The binder, a nanobody, covers a face of β-strands and neighboring loops on its target, a cyanobacterial IS204/IS1001/IS1096/IS1165 transposase zinc-finger domain-containing protein.

Target sequence: MQPLLTKLLNLPGVEVEDYYDLGDQLILDVEAQTDRATCPRCHQDSHHVHQNHPYLVRDLSISDRTVLLRVNRRQFKCLTFGKPFSEPLNFVGKRRKHTDRFCKAMVQQLIHSDAHNVAMNNGLTDEEVASIVKYIAKKT

Starting nanobody: QVQLVESGGGLVQPRGSLRLSCAASGFTSDNALMSWYRQAPGKEREMVSTIFRGGDYENYSDSVKGRFTISRDNAKNTVYLHMNSLKPEDTAVYYCNAFDKKSTPWGQGTQVTVSS

Co-folded model of the target and the binder:
């Protein structure tokens, strides 16, 4: 557990467990701090972790180093129906590869630039930028 | 006991190709970040390529983009580095490493020499 990195990352309800320095990239292992999740079918809390399902999500850069979160997204077992469900996360959309705050930063760059320039400057494809814009437009 | 063994290095002419192998034992690599590094004489060890799972994330240093491809075979618990269009600048000892919760110790590596 990395208390200082958890505070510096500043993602509410998220804890940094470890980090890896790959040179121009920094990987943070993160997990939600809660010990339970609410089942979307029965609306009861479950504390029974079924399995872990880590994946990578890009966050804002730190001192020109690309930051990736290896998100340990947990699946809980519904105590009523026994069906697994994934915990919700408040910092990244479902199946998104970038944190919400990264996506918002990309949209802010579009105020004085175009999608191709934003894509080039951030190592994204034009399609990724377009997807980010659509995603952020729906949230607003 | 976590162990990674590099192999497949050798002497090759410029514009040649090699495939390096990193055989893993003592852990399940499904959720590990697997990386290739290299160290030329008198230089610092540098990242060459990293893979997460079977393609969810692949990264390459600028010096090897378009020439090298990282891949993995989960059935063999093995990661490969396919090196094409080799240059004398690619001459180095190549190491692999894994990051699941802790990194593995560095091994002996495998020597790649690109001669003129």
């Amino acid at each position: 557990m990395q208390p200082l990195l958890t505070k510096l990352l500043n993602l509410p309800g998220v804890e940094v467990e470890d980090y890896y320095d790959l040179g121009d990239q920094l990987i943070l292992d993160v997990e939600a701090q809660t010990d339970r999740a609410t089942c979307p079918r029965c609306h009861q809390d479950s504390h029974h972790v079924h399995q872990n399902h880590p994946y990578l999500v890009r966050d804002l850069s730190i001192s020109d180093r690309t930051v990736l979160l290896r998100v340990n997204r947990r699946q809980f077992k519904c105590l009523t129906f026994g069906k697994p469900f994934s915990e919700p996360l408040n910092f990244v959309g479902k199946r998104r590869k970038h944190t919400d705050r990264f996506c918002k930063a990309m949209v802010q760059q579009l105020i004085h630039s175009d999608a191709h320039n934003v894509a080039m400057n951030n190592g994204l494809t034009d399609e990724e930028v377009a997807s980010i814009v659509k995603y952020i437009a729906k949230k607003t | 006991q976590v162990q990674l063994v590099e192999s497949g290095g050798g002497l090759v002419q410029p514009r040649g190709s090699l495939r390096l192998s990193c055989a893993a034992s003592g852990f399940t690599s499904d959720n590990a970040l697997m990386s290739w590094y290299r160290q030329a004489p008198g230089k610092e060890r540098e990242m060459v390529s990293t893979i997460f799972r079977g393609g969810d994330y692949e990264n390459y240093s600028d010096s090897v983009k378009g020439r090298f491809t990282i891949s993995r075979d989960n059935a063999k618990n093995t990661v490969y580095l396919h090196m094409n269009s080799l240059k004398p600048e690619d001459t180095a000892v190549y190491y692999c490493n894994a990051f699941d919760k802790k990194s593995t110790p560095w091994g002996q590596g495998t020597q790649v020499t690109v001669s003129s």

All structures here are models, and the effects on binding are estimates that no experiment has tested. Numbering is sequential along each chain. Each mutant makes substitutions in the incumbent, the best nanobody so far.

## Positions 52 and 101

Problem: Binder Phe52 in CDR2 rests on target Tyr55, Leu56 and Arg70, and the backbone of Lys101 in CDR3 hydrogen-bonds to target Tyr20. Does changing phenylalanine 52 to aspartate and lysine 101 to phenylalanine impair binding?

Solution: Yes, predicted binding is severely impaired, and no reliable complex emerges. A charge against Leu56 may be costly, but either substitution could be responsible.

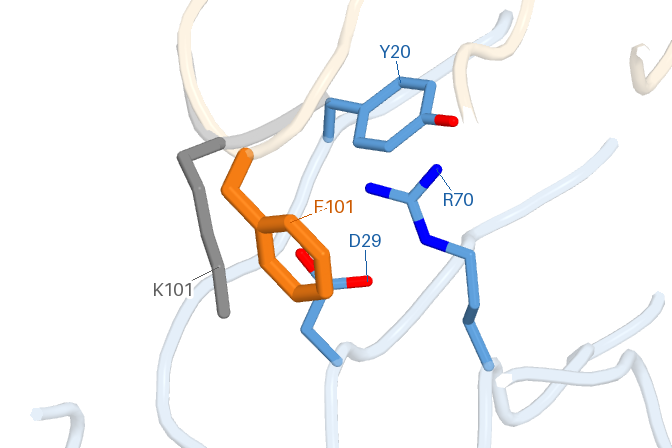
Lysine 101 to phenylalanine near target Tyr20, Asp29 and Arg70, with the old side chain gray, the new orange and the target blue. Dashes in these pictures mark polar contacts in a single prediction; the text goes by what most predictions agree on, which may be fewer bonds.

## Positions 50 and 99

Problem: Thr50 in CDR2 grazes target Leu22, while Phe99 in CDR3 lies against target Tyr20 and Leu22, its backbone bonded to Arg70. In what direction, if any, would threonine 50 to leucine with phenylalanine 99 to isoleucine move binding?

Solution: Sharply downward, by prediction. The model finds no convincing placement, leaving no contacts to explain why.

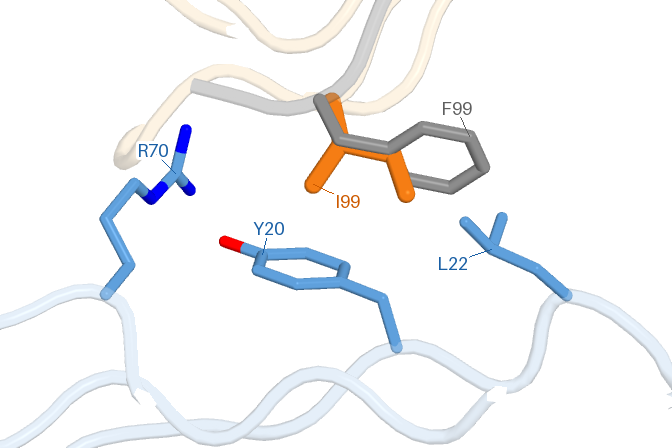
Phenylalanine 99 to isoleucine, overlaid on the incumbent's pose, with target Tyr20, Leu22 and Arg70.

## Positions 99 and 103

Problem: Phe99 still leans on target Tyr20 and Leu22, and Ser103 in CDR3 has no lasting contact. Phenylalanine 99 to valine with serine 103 to aspartate would impair recognition. True?

Solution: Not true; predicted recognition improves greatly, and this mutant becomes the incumbent. Val99 keeps the old contacts and adds target Ile27, while Asp103 only brushes Tyr20. The nanobody shifts, bringing its Leu33 onto target Leu56 and letting framework Tyr37 hydrogen-bond to target Gln25 and the Leu22 backbone. The smaller valine may permit closer seating, though this pair cannot apportion credit.

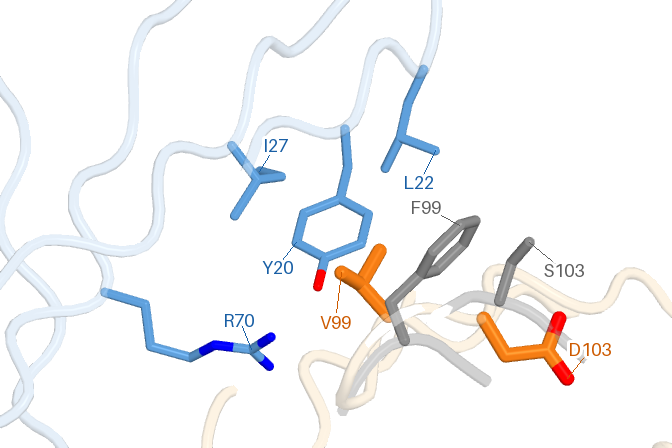
Phenylalanine 99 to valine and serine 103 to aspartate, with target Tyr20, Leu22, Ile27 and Arg70.

## Positions 32 and 100

Problem: Ala32 in CDR1 skims target Arg70, and the backbone of Asp100 in CDR3 now bonds to target Tyr20. Would alanine 32 to serine with aspartate 100 to glutamate make the binder better?

Solution: Probably, yes; predicted binding improves, and both substitutions carry forward. Ser32 remains marginal, but the Glu100 backbone bonds to Arg70 as well as Tyr20. Binder Leu33 gains target Leu68 and Arg70, although Phe52 leaves Arg70 and Arg53 loses its bond to the target Pro54 backbone. The benefit may come from resettled loops.

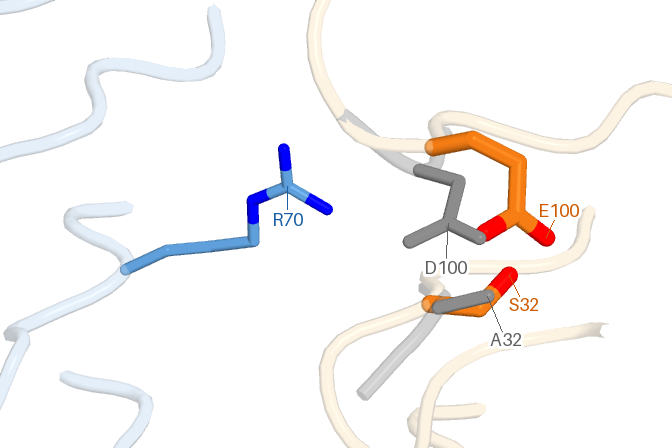
Aspartate 100 to glutamate and alanine 32 to serine beside target Arg70.

## Position 57

Problem: Tyr57 in CDR2 covers target Leu56 and Leu68. Tell me whether tyrosine 57 to phenylalanine affects binding.

Solution: It seems to: modeled binding weakens. The ring keeps both leucines, but binder Leu33 loses target Leu68 and Arg70. The hydroxyl, which bonds to target Gln25 in some models, may help position the nanobody.

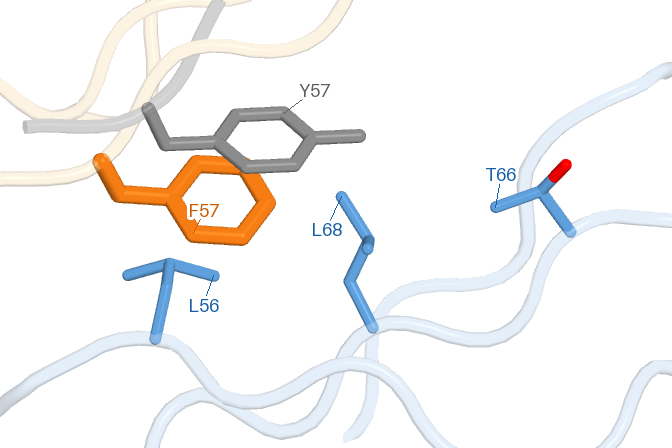
Tyrosine 57 to phenylalanine, with target Leu56, Thr66 and Leu68.

## Positions 50 and 52

Problem: Thr50 now hydrogen-bonds to target Gln25, and Phe52 rests on target Leu56. Is threonine 50 to asparagine with phenylalanine 52 to tyrosine harmful or helpful?

Solution: Harmful, the prediction suggests. Asn50 keeps the bond and Tyr52 adds target Tyr55, yet binder Leu33 loses target Leu56, Leu68 and Arg70. That loss plausibly outweighs the gain, whichever substitution causes it.

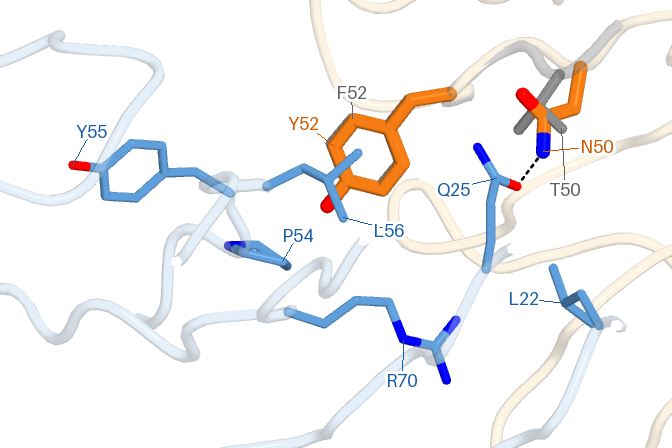
Phenylalanine 52 to tyrosine and threonine 50 to asparagine, with target Leu22, Gln25, Pro54, Tyr55, Leu56 and Arg70.

## Position 104

Problem: Thr104 in CDR3 sits against target Tyr20 and Leu22. Does threonine 104 to asparagine impair binding?

Solution: No; predicted binding stays about level, and the incumbent remains. Asn104 keeps Tyr20 but releases Leu22, suggesting that this particular contact is dispensable.

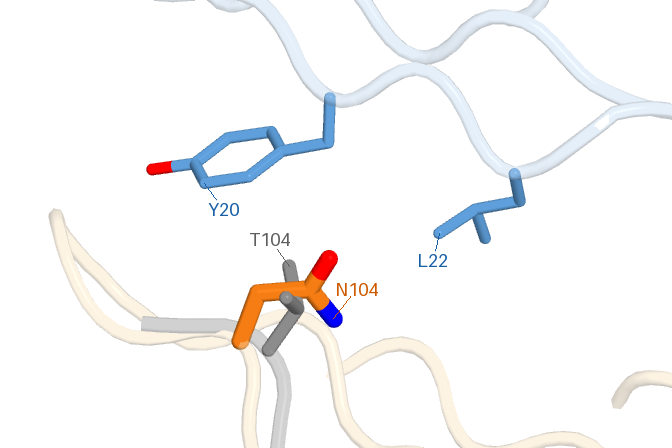
Threonine 104 to asparagine beside target Tyr20 and Leu22.

## Position 99

Problem: Val99 nestles among target Tyr20, Leu22 and Ile27. Which way, if any, would valine 99 to phenylalanine move binding?

Solution: Steeply downward, in the model. Phe99 misses Ile27, the nanobody shifts, and its Leu33 loses target Leu56 and Leu68. This lone reversal shows that valine matters, probably because a ring is too bulky for close seating.

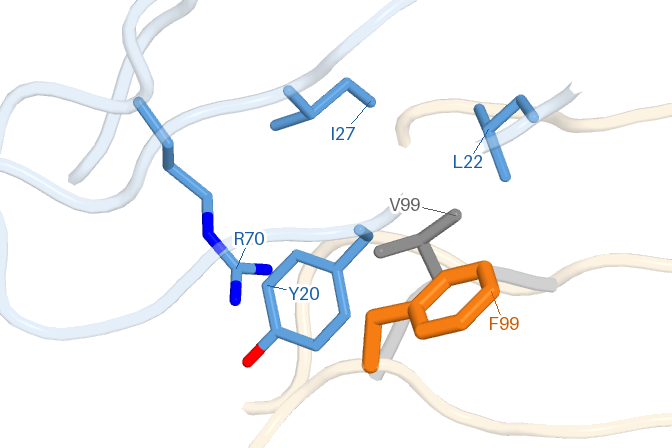
Valine 99 to phenylalanine, with target Tyr20, Leu22, Ile27 and Arg70.

## Position 33

Problem: Leu33 in CDR1 contacts target Ile27, Leu56, Leu68 and Arg70. Leucine 33 to aspartate would impair recognition. True?

Solution: True; predicted recognition falls heavily, with no dependable complex. Nearby Arg70 apparently cannot compensate for burying a carboxylate among hydrophobic side chains.

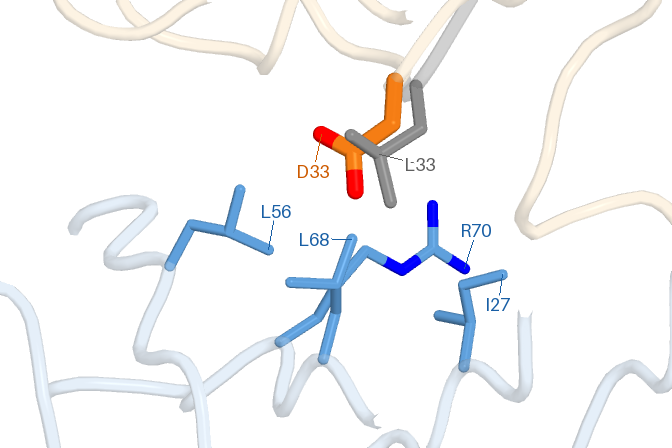
Leucine 33 to aspartate, overlaid on the incumbent's pose, with target Ile27, Leu56, Leu68 and Arg70.

## Positions 31 and 33

Problem: Near Leu33 and its hydrophobic patch, Asn31 touches target Pro54 and bonds through its backbone to target Arg70. Would asparagine 31 to tryptophan with leucine 33 to phenylalanine make the binder better?

Solution: Probably not; predicted binding looks much the same, so neither is kept. Phe33 retains leucine's partners, and Trp31 spreads onto target His53, Arg70, Val71 and Asn72. Framework Tyr37 and Met47, however, lose their bonds to target Gln25 and Asp24, respectively, perhaps canceling the gain.

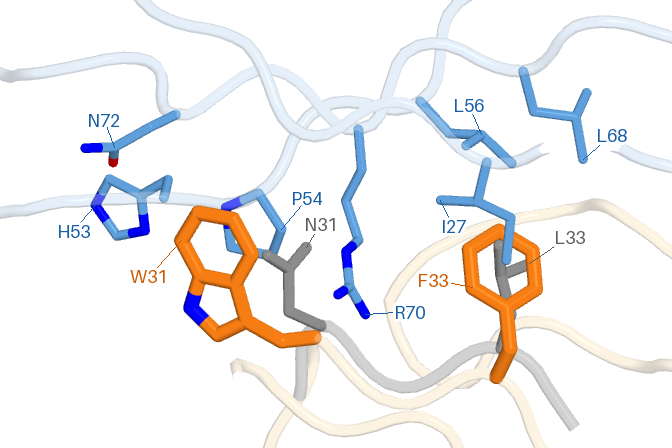
Asparagine 31 to tryptophan and leucine 33 to phenylalanine, with target Ile27, His53, Pro54, Leu56, Leu68, Arg70 and Asn72.

## Positions 33 and 54

Problem: Leu33 occupies the same patch, and Gly54 in CDR2 lightly touches target Pro54. Tell me whether leucine 33 to asparagine with glycine 54 to asparagine affects binding.

Solution: It seems to: predicted binding weakens drastically, and no credible placement remains. As with aspartate, polarity at 33 is a likely cause, though losing the glycine may contribute.

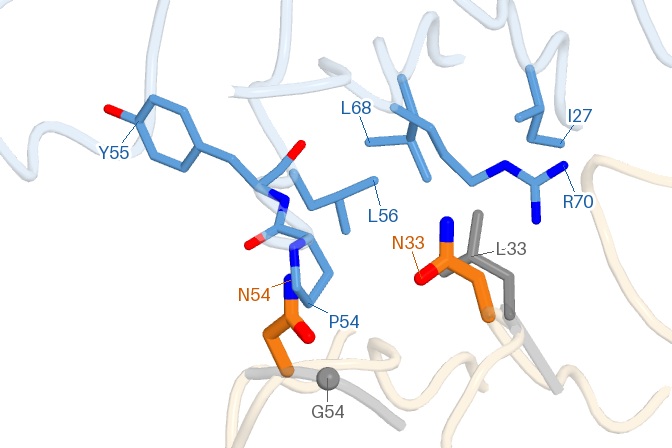
Leucine 33 and glycine 54 to asparagine, overlaid on the incumbent's pose, with target Ile27, Pro54, Tyr55, Leu56, Leu68 and Arg70.

## Position 52

Problem: The Phe52 ring lies on target Leu56. Is phenylalanine 52 to serine harmful or helpful?

Solution: Harmful, going by the model. Ser52 scarcely reaches Leu56, and binder Leu33 loses target Leu68. Serine is probably too small and polar to cover this surface.

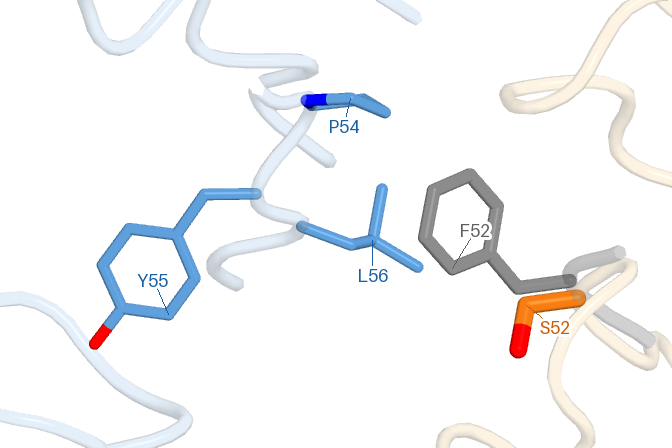
Phenylalanine 52 to serine, with target Pro54, Tyr55 and Leu56.

## Positions 97 and 99

Problem: Asn97 in CDR3 grazes target Leu22, while Val99 meets target Tyr20, Leu22 and Ile27. Does asparagine 97 to valine with valine 99 to glutamine impair binding?

Solution: Yes, predicted binding is badly impaired. Val97 makes no consistent contact, Gln99 misses Ile27, and the framework bonds to target Asp24 and Gln25 disappear. A longer, polar residue probably suits 99 poorly, though its effect is not isolated.

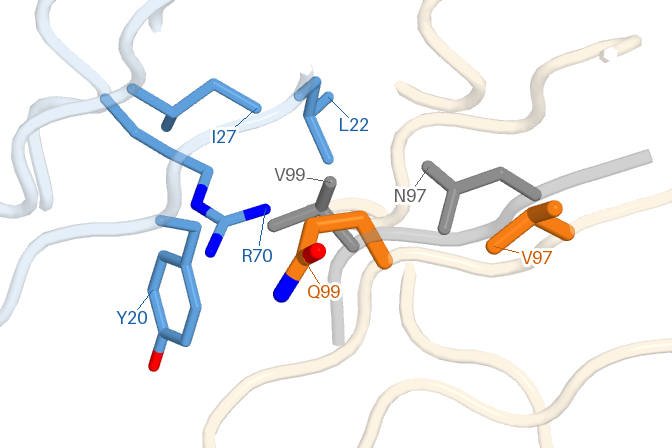
Valine 99 to glutamine and asparagine 97 to valine, with target Tyr20, Leu22, Ile27 and Arg70.

## Positions 32 and 35

Problem: In CDR1, Ser32 skims target Arg70 and Ser35 skims target Gln25. In what direction, if any, would serine 32 to glycine with serine 35 to threonine move binding?

Solution: Downward, by prediction. Both contacts stay faint, and binder Met47 loses its backbone bond to target Asp24, but these small changes offer no clear explanation.

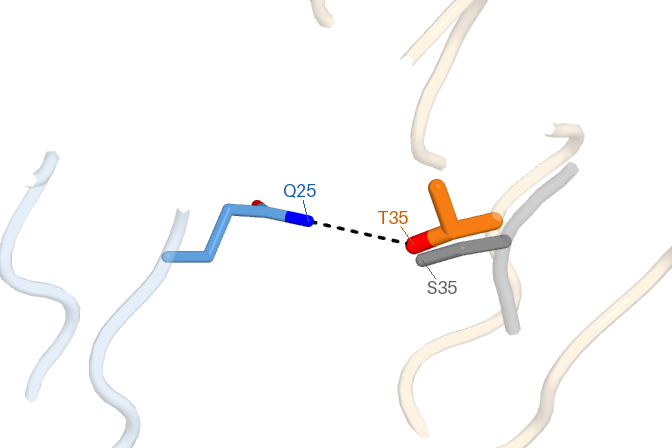
Serine 35 to threonine beside target Gln25.

## Position 101

Problem: Lys101 now only brushes target Asp18, Tyr20 and Arg70. Lysine 101 to tyrosine would impair recognition. True?

Solution: True; predicted recognition drops sharply, without a trustworthy complex. Such light contacts hardly explain this. Both mutants with a ring here fare badly, so bulk, or lost positive charge near Asp18, may matter.

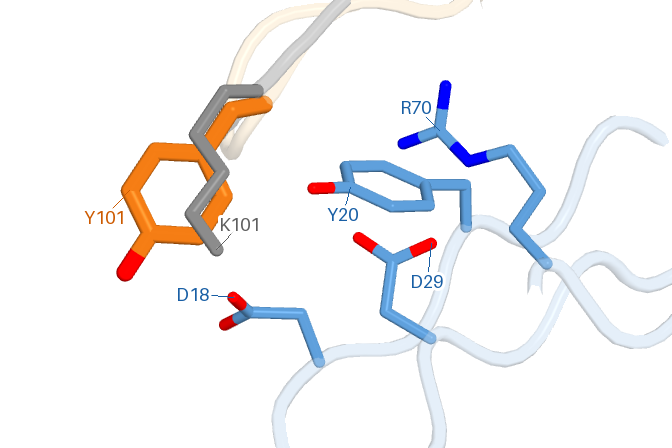
Lysine 101 to tyrosine, overlaid on the incumbent's pose, with target Asp18, Tyr20, Asp29 and Arg70.

## Position 52 again

Problem: Phe52 still rests on target Leu56. Would phenylalanine 52 to tryptophan make the binder better?

Solution: Probably, yes; predicted binding improves, and this mutant becomes the incumbent. Trp52 spans target Pro54, Tyr55 and Leu56, although binder Asp30 gives up Pro54. The broader ring likely helps by covering more surface while, unlike the tyrosine-containing mutant, preserving the contacts of binder Leu33.

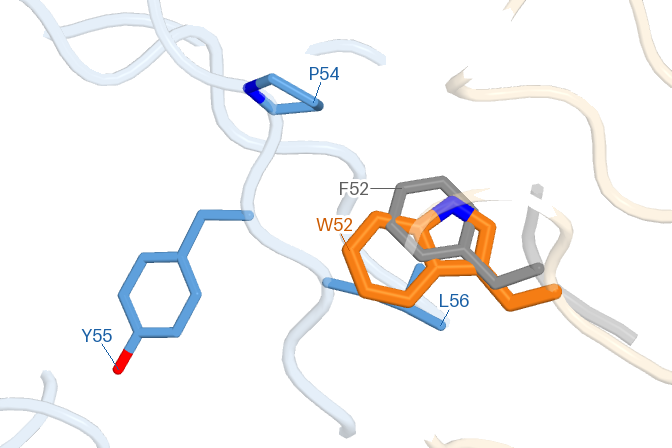
Phenylalanine 52 to tryptophan, with target Pro54, Tyr55 and Leu56.

## What the target wants

The best design carries Ser32, Trp52, Val99, Glu100 and Asp103. It has a confidently modeled interface and is predicted to bind far better than the starting nanobody.

Final sequence: QVQLVESGGGLVQPRGSLRLSCAASGFTSDNSLMSWYRQAPGKEREMVSTIWRGGDYENYSDSVKGRFTISRDNAKNTVYLHMNSLKPEDTAVYYCNAVEKKDTPWGQGTQVTVSS

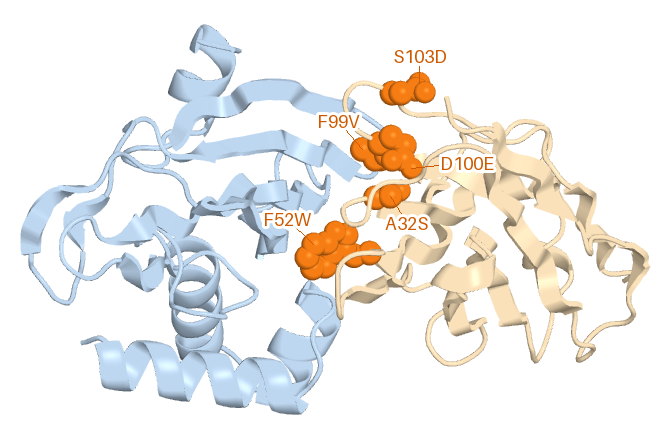
The final complex, with the target pale blue, the binder pale orange and side chains that differ from the start as orange spheres.

The predictions favor hydrophobic side chains sized to their sites: leucine at 33 against target Ile27, Leu56, Leu68 and Arg70 (phenylalanine seems tolerated), compact valine at 99 among target Tyr20, Leu22 and Ile27, tryptophan at 52 across target Pro54 to Leu56, and tyrosine at 57 over target Leu56 and Leu68.

Polar contacts surround this core in the model. The binder backbone at 31, 99 and 100 bonds to target Arg70, Tyr37 and Thr50 bond to target Gln25, the Met47 backbone bonds to target Asp24, and Lys102 forms a salt bridge with target Asp18.

The predictions disfavor polar residues at 33, small polar ones at 52, phenylalanine at 57 or 99, and an aromatic ring in place of Lys101. They also suggest that added contacts bring little when they displace Leu33 or the framework hydrogen bonds.